Target, a bacterial HAD-IA family hydrolase: MIKAVFIDFYGTVVHEDGEVIKQVSQEIYSTGKVTDKSEIGTYWWNEFQKAFNSAYEDSFETQRKLEYESLKKTIEYFNSTANAKELSDLMFAHWIKPPIFEESKQFFEMCPVPIYVVSNIDRDDVLKAIEYHGLKPNGIFTSEDAKSYKPRKELFQFALNSTGLSAEQVVHIGDSLSSDIKGASAVGINAIWINRSKREIPNGVTAVENLLEVYNTDYFN

Starting design, a 67-residue minibinder: GLTQFFVDFVFELLERGRRLAADGDATPDERRQMASRIRKALASAEGSGEFAEAELERLRETYRALQ

Folding the sequences together gives this model.
């Protein structure tokens, strides 16, 4: 029944840059005028989200630019002496050589259908990460290719059109309830949430705790 | 990415808030500061689409317990 897997990359196949982001936030705290450390993460998130939510079509900006500009605004807001380029380069270094989850290579080797990466990331960055780990997806579709970010429909539609598949023939695997689960479902694509933190599962959401558990779902039986 | 960092931050804040709400030695000022942080985080969390309703309700319950 399922003819292909669409798969998110960061947080799904490879680890997110959360520890690097914590390191960056700590540098802003220790070099800035900050009374409450928790304000840095909240401010940075809000600045990033404003830019991210408007970054489509003619207003599209790359992931690197969104990250750098939101970081620069955060440094300025808290009067930090941190260097925005140096700090953002730490995050970009993670993006091209991220640690991989232990089961991810086996997932790719075992999969009985084509695997297509569908990721909110700049194309060159994910290509380097895929090459670094020797992964062999059947195709790669990025927000940069579509000039739009998940959960907006354009990236999913771009992937469906490029593969010639209909939404019901595809299962999308991802770790974000918004970008991956709600995004895929909104265009009729079957969705599996990879719940690595063992969080409560929303009603109606198919969830697994690691990539090998995907093969135990009804989509593969 | 910044989305997952924010999600993790909200859960850390929730855990700290629950501990403080149960802490008989917590001062009114400490409770008010934590409640303010939770209220701000809750607004962003609701808009993010990244949290199950049960998780959002735990944040609301913790906010109320700190009042």

The binder's N-terminus and first helix lie against a largely hydrophobic patch formed by target I21, W44, W45 and F48. Its second helix reaches target D36, the following loop meets target S176 to K182, and its third helix pairs charges with target R199 and E200. All structures and binding changes described here are computed, and none has been checked by experiment.

## Variant 1

Problem: Binder F6 in helix 1 rests on target W45, and the loop backbone at binder G49 hydrogen-bonds to target K182. What do F6I and G49M do to target engagement?

Solution: Engagement is predicted to be much weaker, so the start remains the working design. Both contacts survive, although binder E50 loses its packing against target S176. The loop may need glycine's flexibility, or position 6 its aromatic ring.

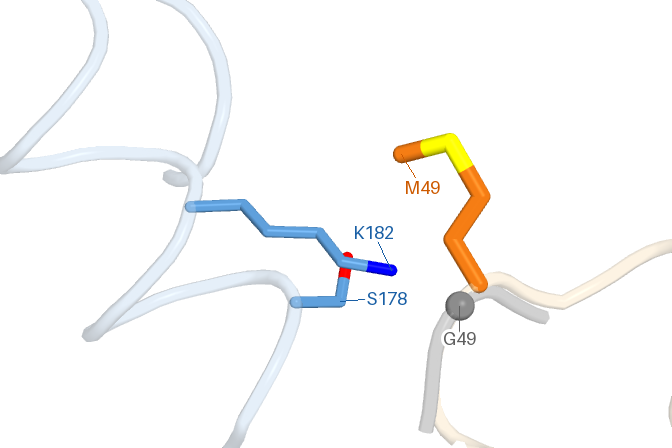
G49M near target S178 and K182, with the old side chain gray, the new one orange and target residues blue. These views use one predicted model apiece and draw its polar contacts as dashes; the text follows the consensus of the predictions, so the two can differ.

## Variant 2

Problem: Binder L2, in the N-terminal loop, nestles among target I21, W44, F48 and E67. Binder R37 in helix 2 forms a salt bridge with target D36. Should L2I and R37H go into affinity maturation?

Solution: They are optional, as predicted binding barely changes, and neither is kept. I2 trades target I21 for W45, while H37 hydrogen-bonds to target D36. These may be roughly even exchanges.

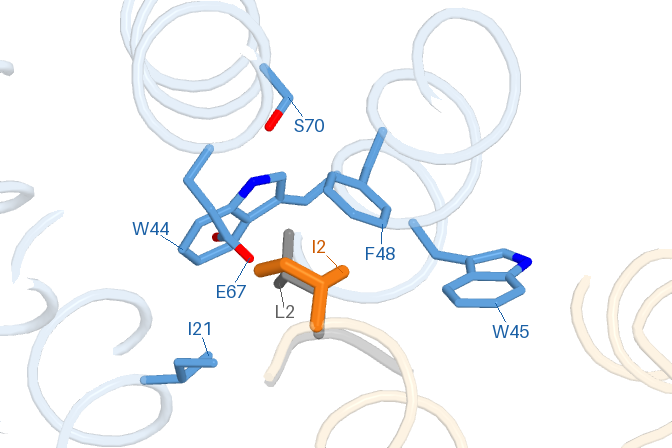
L2I among target I21, W44, W45, F48 and E67.

## Variant 3

Problem: The side chain of binder loop residue E50 hydrogen-bonds to target S176 and the L177 backbone. Binder E12 (helix 1) and A54 (helix 3) graze target K22 and E200, respectively. Does binding go down after E12S, E50L and A54S?

Solution: Yes, predicted binding falls, and the edits are dropped. S12 has no stable partner, and S54 bonds to target E200. L50 leans on target W45 but cannot make glutamate's side-chain hydrogen bonds, a plausible cause.

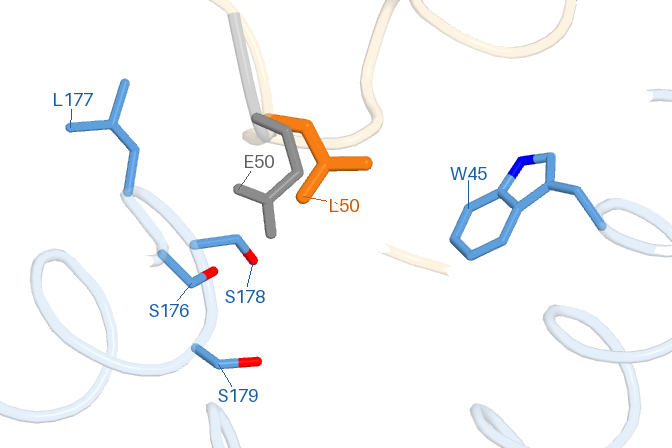
E50L with target W45 and S176 to S179.

## Variant 4

Problem: In helix 1, binder F5 lies against target I21 and K22, and binder F9 against target S38. Binder E50 bonds to target S176. Are F5H, F9Y and E50N likely to hurt the interaction?

Solution: Yes, they are expected to hurt it and are not kept. H5 and Y9 retain their partners, but N50 loses the bonds to target S176 and L177. Asparagine may be too short to reach.

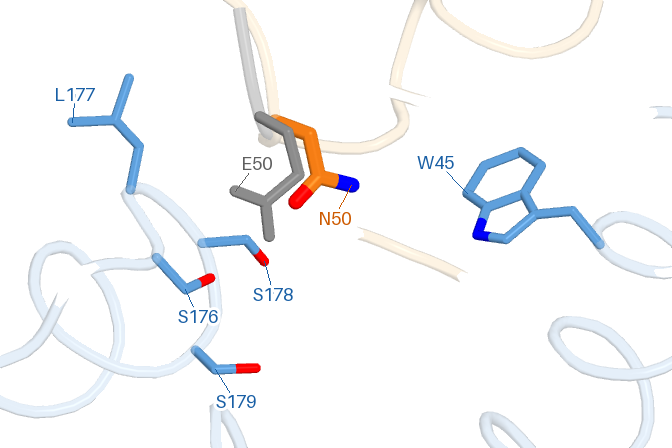
E50N beside target S176, L177 and S178.

## Variant 5

Problem: Binder G1 bonds through its backbone to target E16 and D17, binder R37 pairs with target D36, and binder loop residue A52 touches target P202. How do G1S, R37H and A52S affect engagement?

Solution: Little change is predicted, and the working design stands. S1 adds a hydrogen bond to target E16, H37 bonds to target D36, and S52 still meets target P202. Keeping the same partners may explain the tolerance.

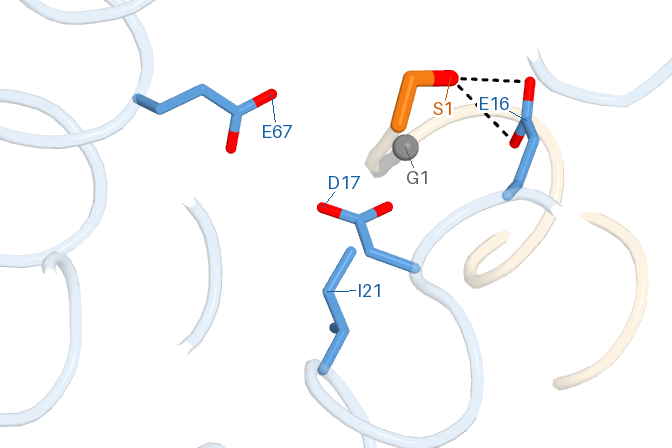
G1S beside target E16 and D17.

## Variant 6

Problem: Binder A54 in helix 3 only brushes target E200. Does A54Q belong in the next round?

Solution: It is optional, with modelled binding about level, and is left out. Glutamine also just skims target E200, so its extra length apparently finds little use.

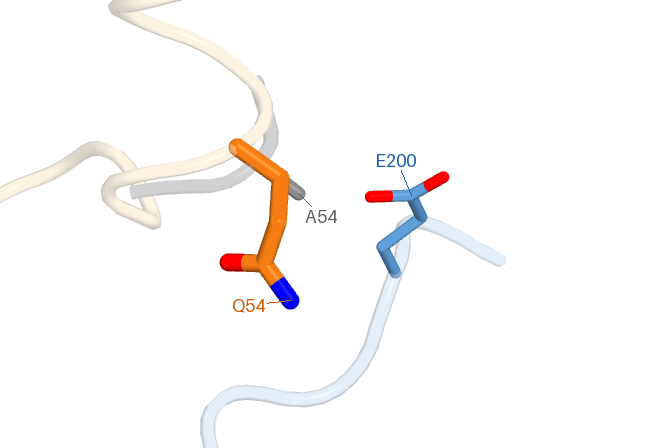
A54Q near target E200.

## Variant 7

Problem: In helix 1, binder Q4 and F11 contact target E16 and R199, respectively. Binder R37 pairs with target D36. Does binding fall with Q4R, F11W and R37N?

Solution: Yes, computed binding falls, and the edits are discarded. R4 gains a salt bridge to target D175 but approaches the positive target R199, which W11 still touches. N37 bonds to target D36 and S38. Charge repulsion or tryptophan's bulk could contribute, but neither is isolated.

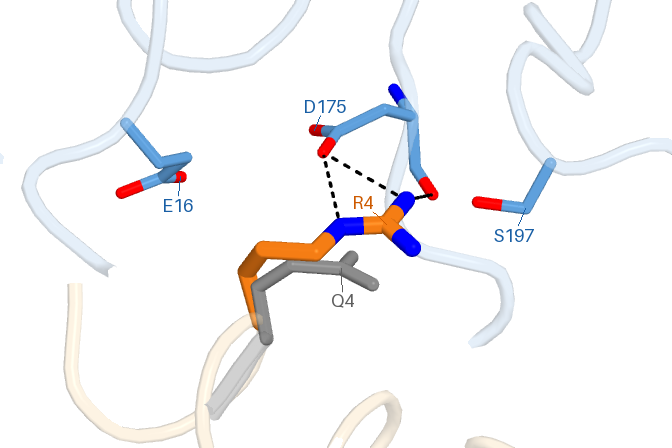
Q4R with target E16, D175 and S197.

## Variant 8

Problem: Binder L2 sits among target I21, W44, F48 and E67. Could L2M harm the interaction?

Solution: No, it is predicted to help, and L2M enters the working design. Methionine keeps all those partners and adds target W45. Elsewhere, binder F9 gains target G41 and T42, and binder R16 forms a salt bridge with target D36. The flexible, unbranched chain probably suits this pocket because it spans target I21 and W45, which neither leucine nor isoleucine does.

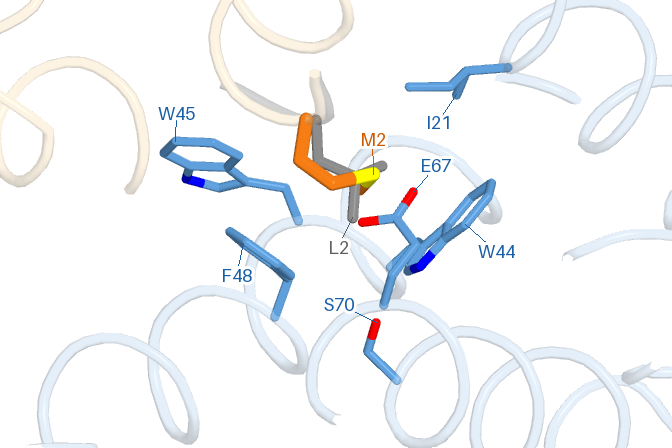
L2M among target I21, W44, W45, F48 and E67.

## Variant 9

Problem: Binder R37 lies against target D36 and pairs with its charge. What follows for engagement from R37Q?

Solution: Predicted engagement stays about the same, and arginine remains. Q37 hardly reaches target D36, S38 and E39, and binder R16 loses its salt bridge too. Charge pairing at this spot therefore seems dispensable.

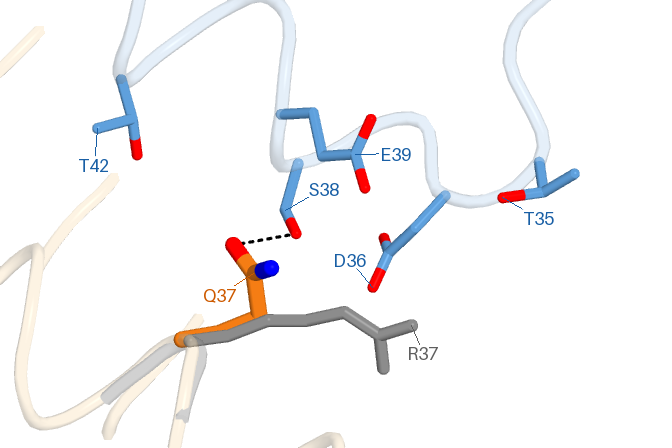
R37Q near target D36, S38 and E39.

## Variant 10

Problem: Binder F11 rests on target R199, while binder E50 bonds to target S176 and the L177 and S178 backbone. Should F11W and E50V be taken forward?

Solution: No, they are predicted to undermine binding severely. W11 keeps its partner, but V50 retains only a backbone bond to target R199, and binder F9 and R16 lose contacts. Losing glutamate's polar tip is a likely cause, though tryptophan may share the blame.

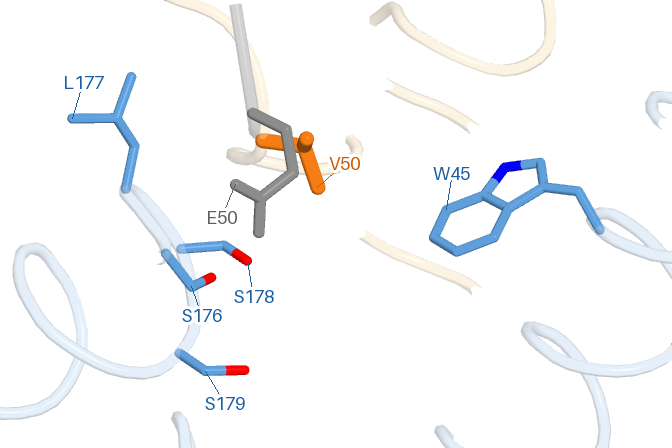
E50V with target W45 and S176 to S179.

## Variant 11

Problem: Binder F9 covers target S38, G41 and T42. In the loop, binder G49 bonds to target K182, and binder F51 grazes target L177 and R199. Does binding drop after F9N, G49V and F51E?

Solution: Yes, predicted binding drops sharply, and nothing is kept. N9 bonds to target S38 and T42, and E51 to target S176 and S178, but V49 meets target W45 and loses K182. The new bonds may not repay an altered loop and the loss of hydrophobic surface.

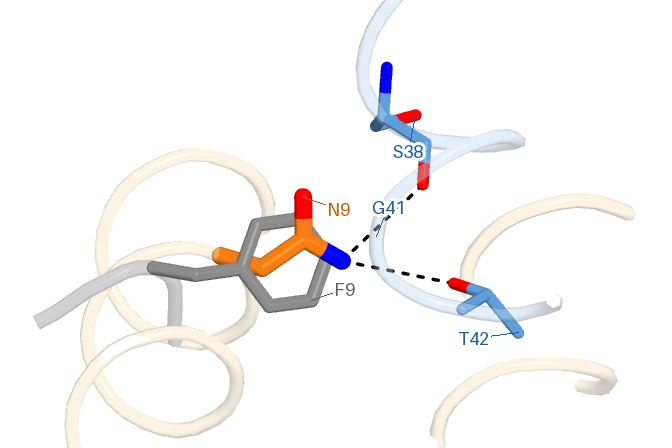
F9N against target S38, G41 and T42.

## Variant 12

Problem: Binder M2 occupies the hydrophobic pocket, binder Q4 touches target E16, and binder R37 pairs with target D36. Would M2L, Q4R and R37L hurt the interaction?

Solution: No, the modelled interaction is about the same, and the working design stands. L2 gives up target W45, R4 forms a salt bridge with target D175, and L37 rests on target D36. Since this reverses a favorable edit, the other two may compensate.

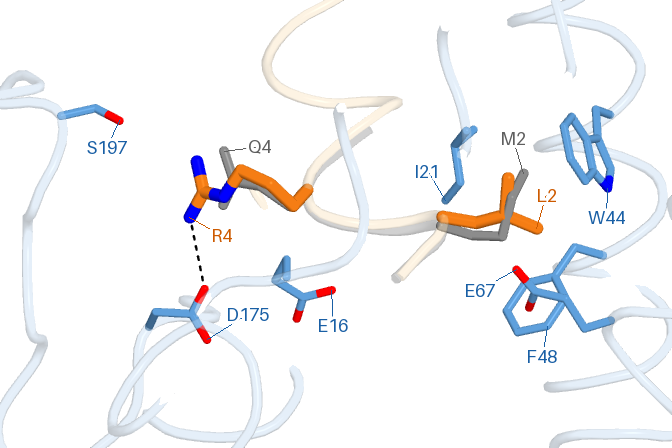
M2L and Q4R with target E16, I21, W44, F48 and D175.

## Variant 13

Problem: Binder F11 contacts target R199, and binder R37 has its salt bridge to target D36. What is the consequence of F11L and R37Y for engagement?

Solution: Stronger engagement is predicted, and both join the working design. L11 still touches target R199. Y37 gives up the salt bridge and lies against target D36 and E39, while binder A54 settles onto target E200. Tyrosine's broad face or leucine's smaller size may improve the fit, but their effects cannot be separated.

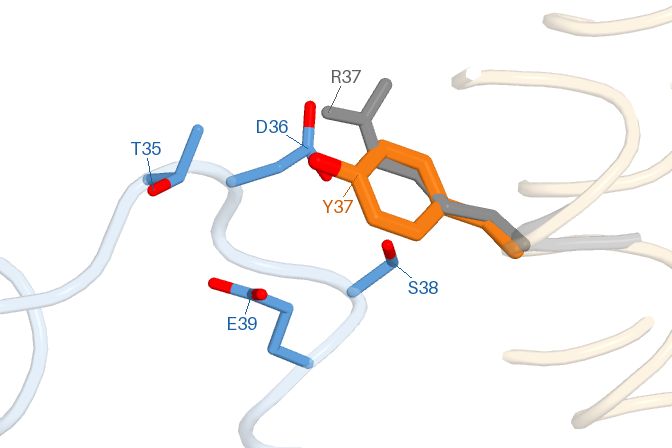
R37Y beside target T35, D36, S38 and E39.

## Variant 14

Problem: Along helix 1, binder T3 touches target W45, binder F5 covers target I21, K22 and G41, and binder R16 pairs with target D36. Should T3V, F5L and R16I go into affinity maturation?

Solution: No, computed binding is far weaker. V3 keeps its contact, but L5 loses target G41, I16 has no lasting partner, and binder F9 loses target G41 and T42. Together the edits may loosen the seating of helix 1.

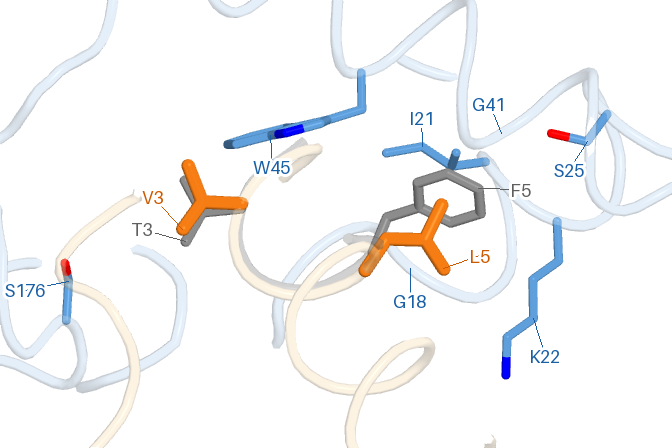
F5L and T3V with target I21, K22, G41 and W45.

## Variant 15

Problem: Binder G1 offers only backbone bonds to target E16 and D17. Binder F9 covers target S38, G41 and T42, and binder S44 in helix 2 bonds to target N46. Does binding go down with G1M, F9M and S44A?

Solution: No, predicted binding rises instead, and all three enter the working design. M1 lies against target Y10, E16, D17 and W95, while binder M2 and T3 take over the backbone bonds. M9 keeps phenylalanine's partners, and A44 loses the hydrogen bond. Methionine's reach to the aromatic rings plausibly helps, though G1M is not tested alone.

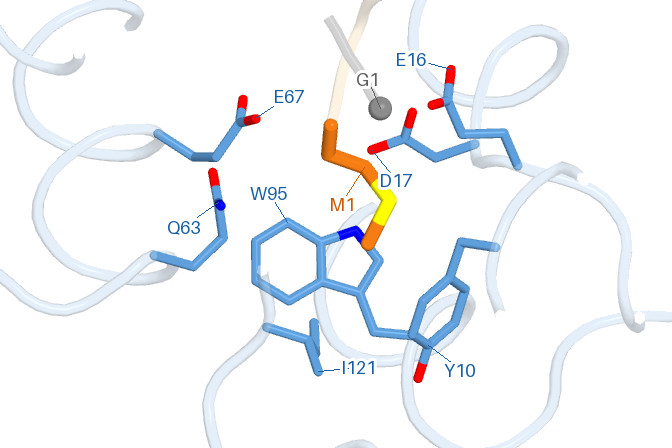
G1M among target Y10, E16, D17 and W95.

## Variant 16

Problem: Binder E50 bonds to target S176 and L177, and binder A52 touches target E200 and P202. Are E50Q and A52G likely to damage the interaction?

Solution: No, it is expected to stay about level, and the edits are not adopted. G52 makes only faint contact, and Q50 loses target L177 but still bonds to S176. Glutamine matches glutamate's length, suggesting that reach and hydrogen bonding matter more here than charge.

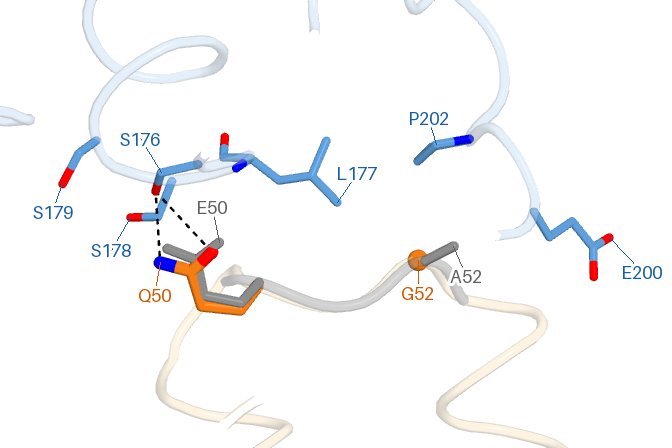
E50Q and A52G with target S176, L177, E200 and P202.

## Variant 17

Problem: Binder F5 contacts target I21, K22, S25 and G41, binder Y37 lies on target D36 and E39, and binder E50 bonds to target S176 and L177. How does engagement respond to F5W, Y37L and E50Y?

Solution: It is predicted to weaken, so the working design stands. L37 keeps its partners, but W5 loses target K22 and S25, and Y50 trades the side-chain bonds for contact with target W45 and S178. Either large ring may fit poorly.

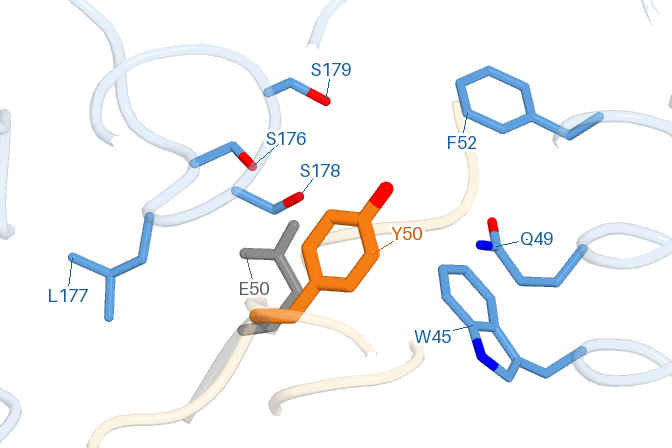
E50Y with target W45, Q49, F52 and S176 to S179.

## The resulting design

The best design is variant 15, which carries G1M, L2M, F9M, F11L, R37Y and S44A and is predicted to bind far better than the start.

Its sequence: MMTQFFVDMVLELLERGRRLAADGDATPDERRQMASYIRKALAAAEGSGEFAEAELERLRETYRALQ

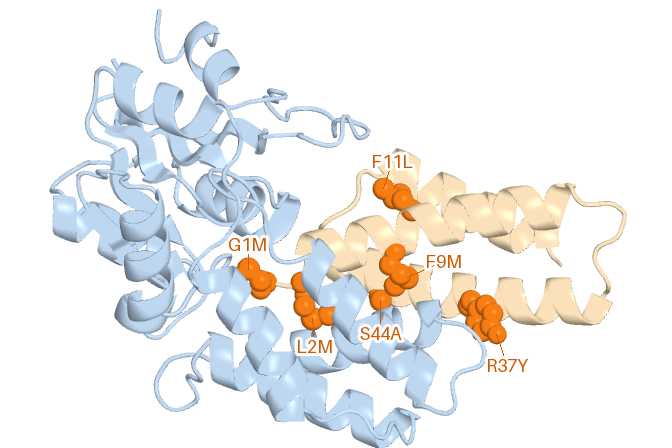
The whole final complex, with the target pale blue, the binder pale orange and side chains that differ from the start as orange spheres.

## What this target wants

The predictions favor flexible hydrophobic side chains at the binder's N-terminus. M2 spans target I21, W44, W45 and F48 and is the only gain traced to a single edit, while M1 reaches target Y10 and W95. Along helix 1, the favored design has F5 against target I21 and K22, F6 on target W45, methionine at 9 over target S38 to T42, and leucine at 11 on target R199.

In the binder's loop, the predictions favor glycine at 49 and glutamate or glutamine at 50, polar and long enough to bond to target S176. Binder position 37 is tolerant, with tyrosine in the best design. Binder E55 and R58 keep salt bridges to target R199 and E200, though no variant tests them.

The predictions argue against shorter, hydrophobic or aromatic side chains at binder position 50, bulk at 49, tryptophan at 11 and replacement of F5. Each warning rests on variants with several edits, so it reflects a recurring pattern and not an isolated effect.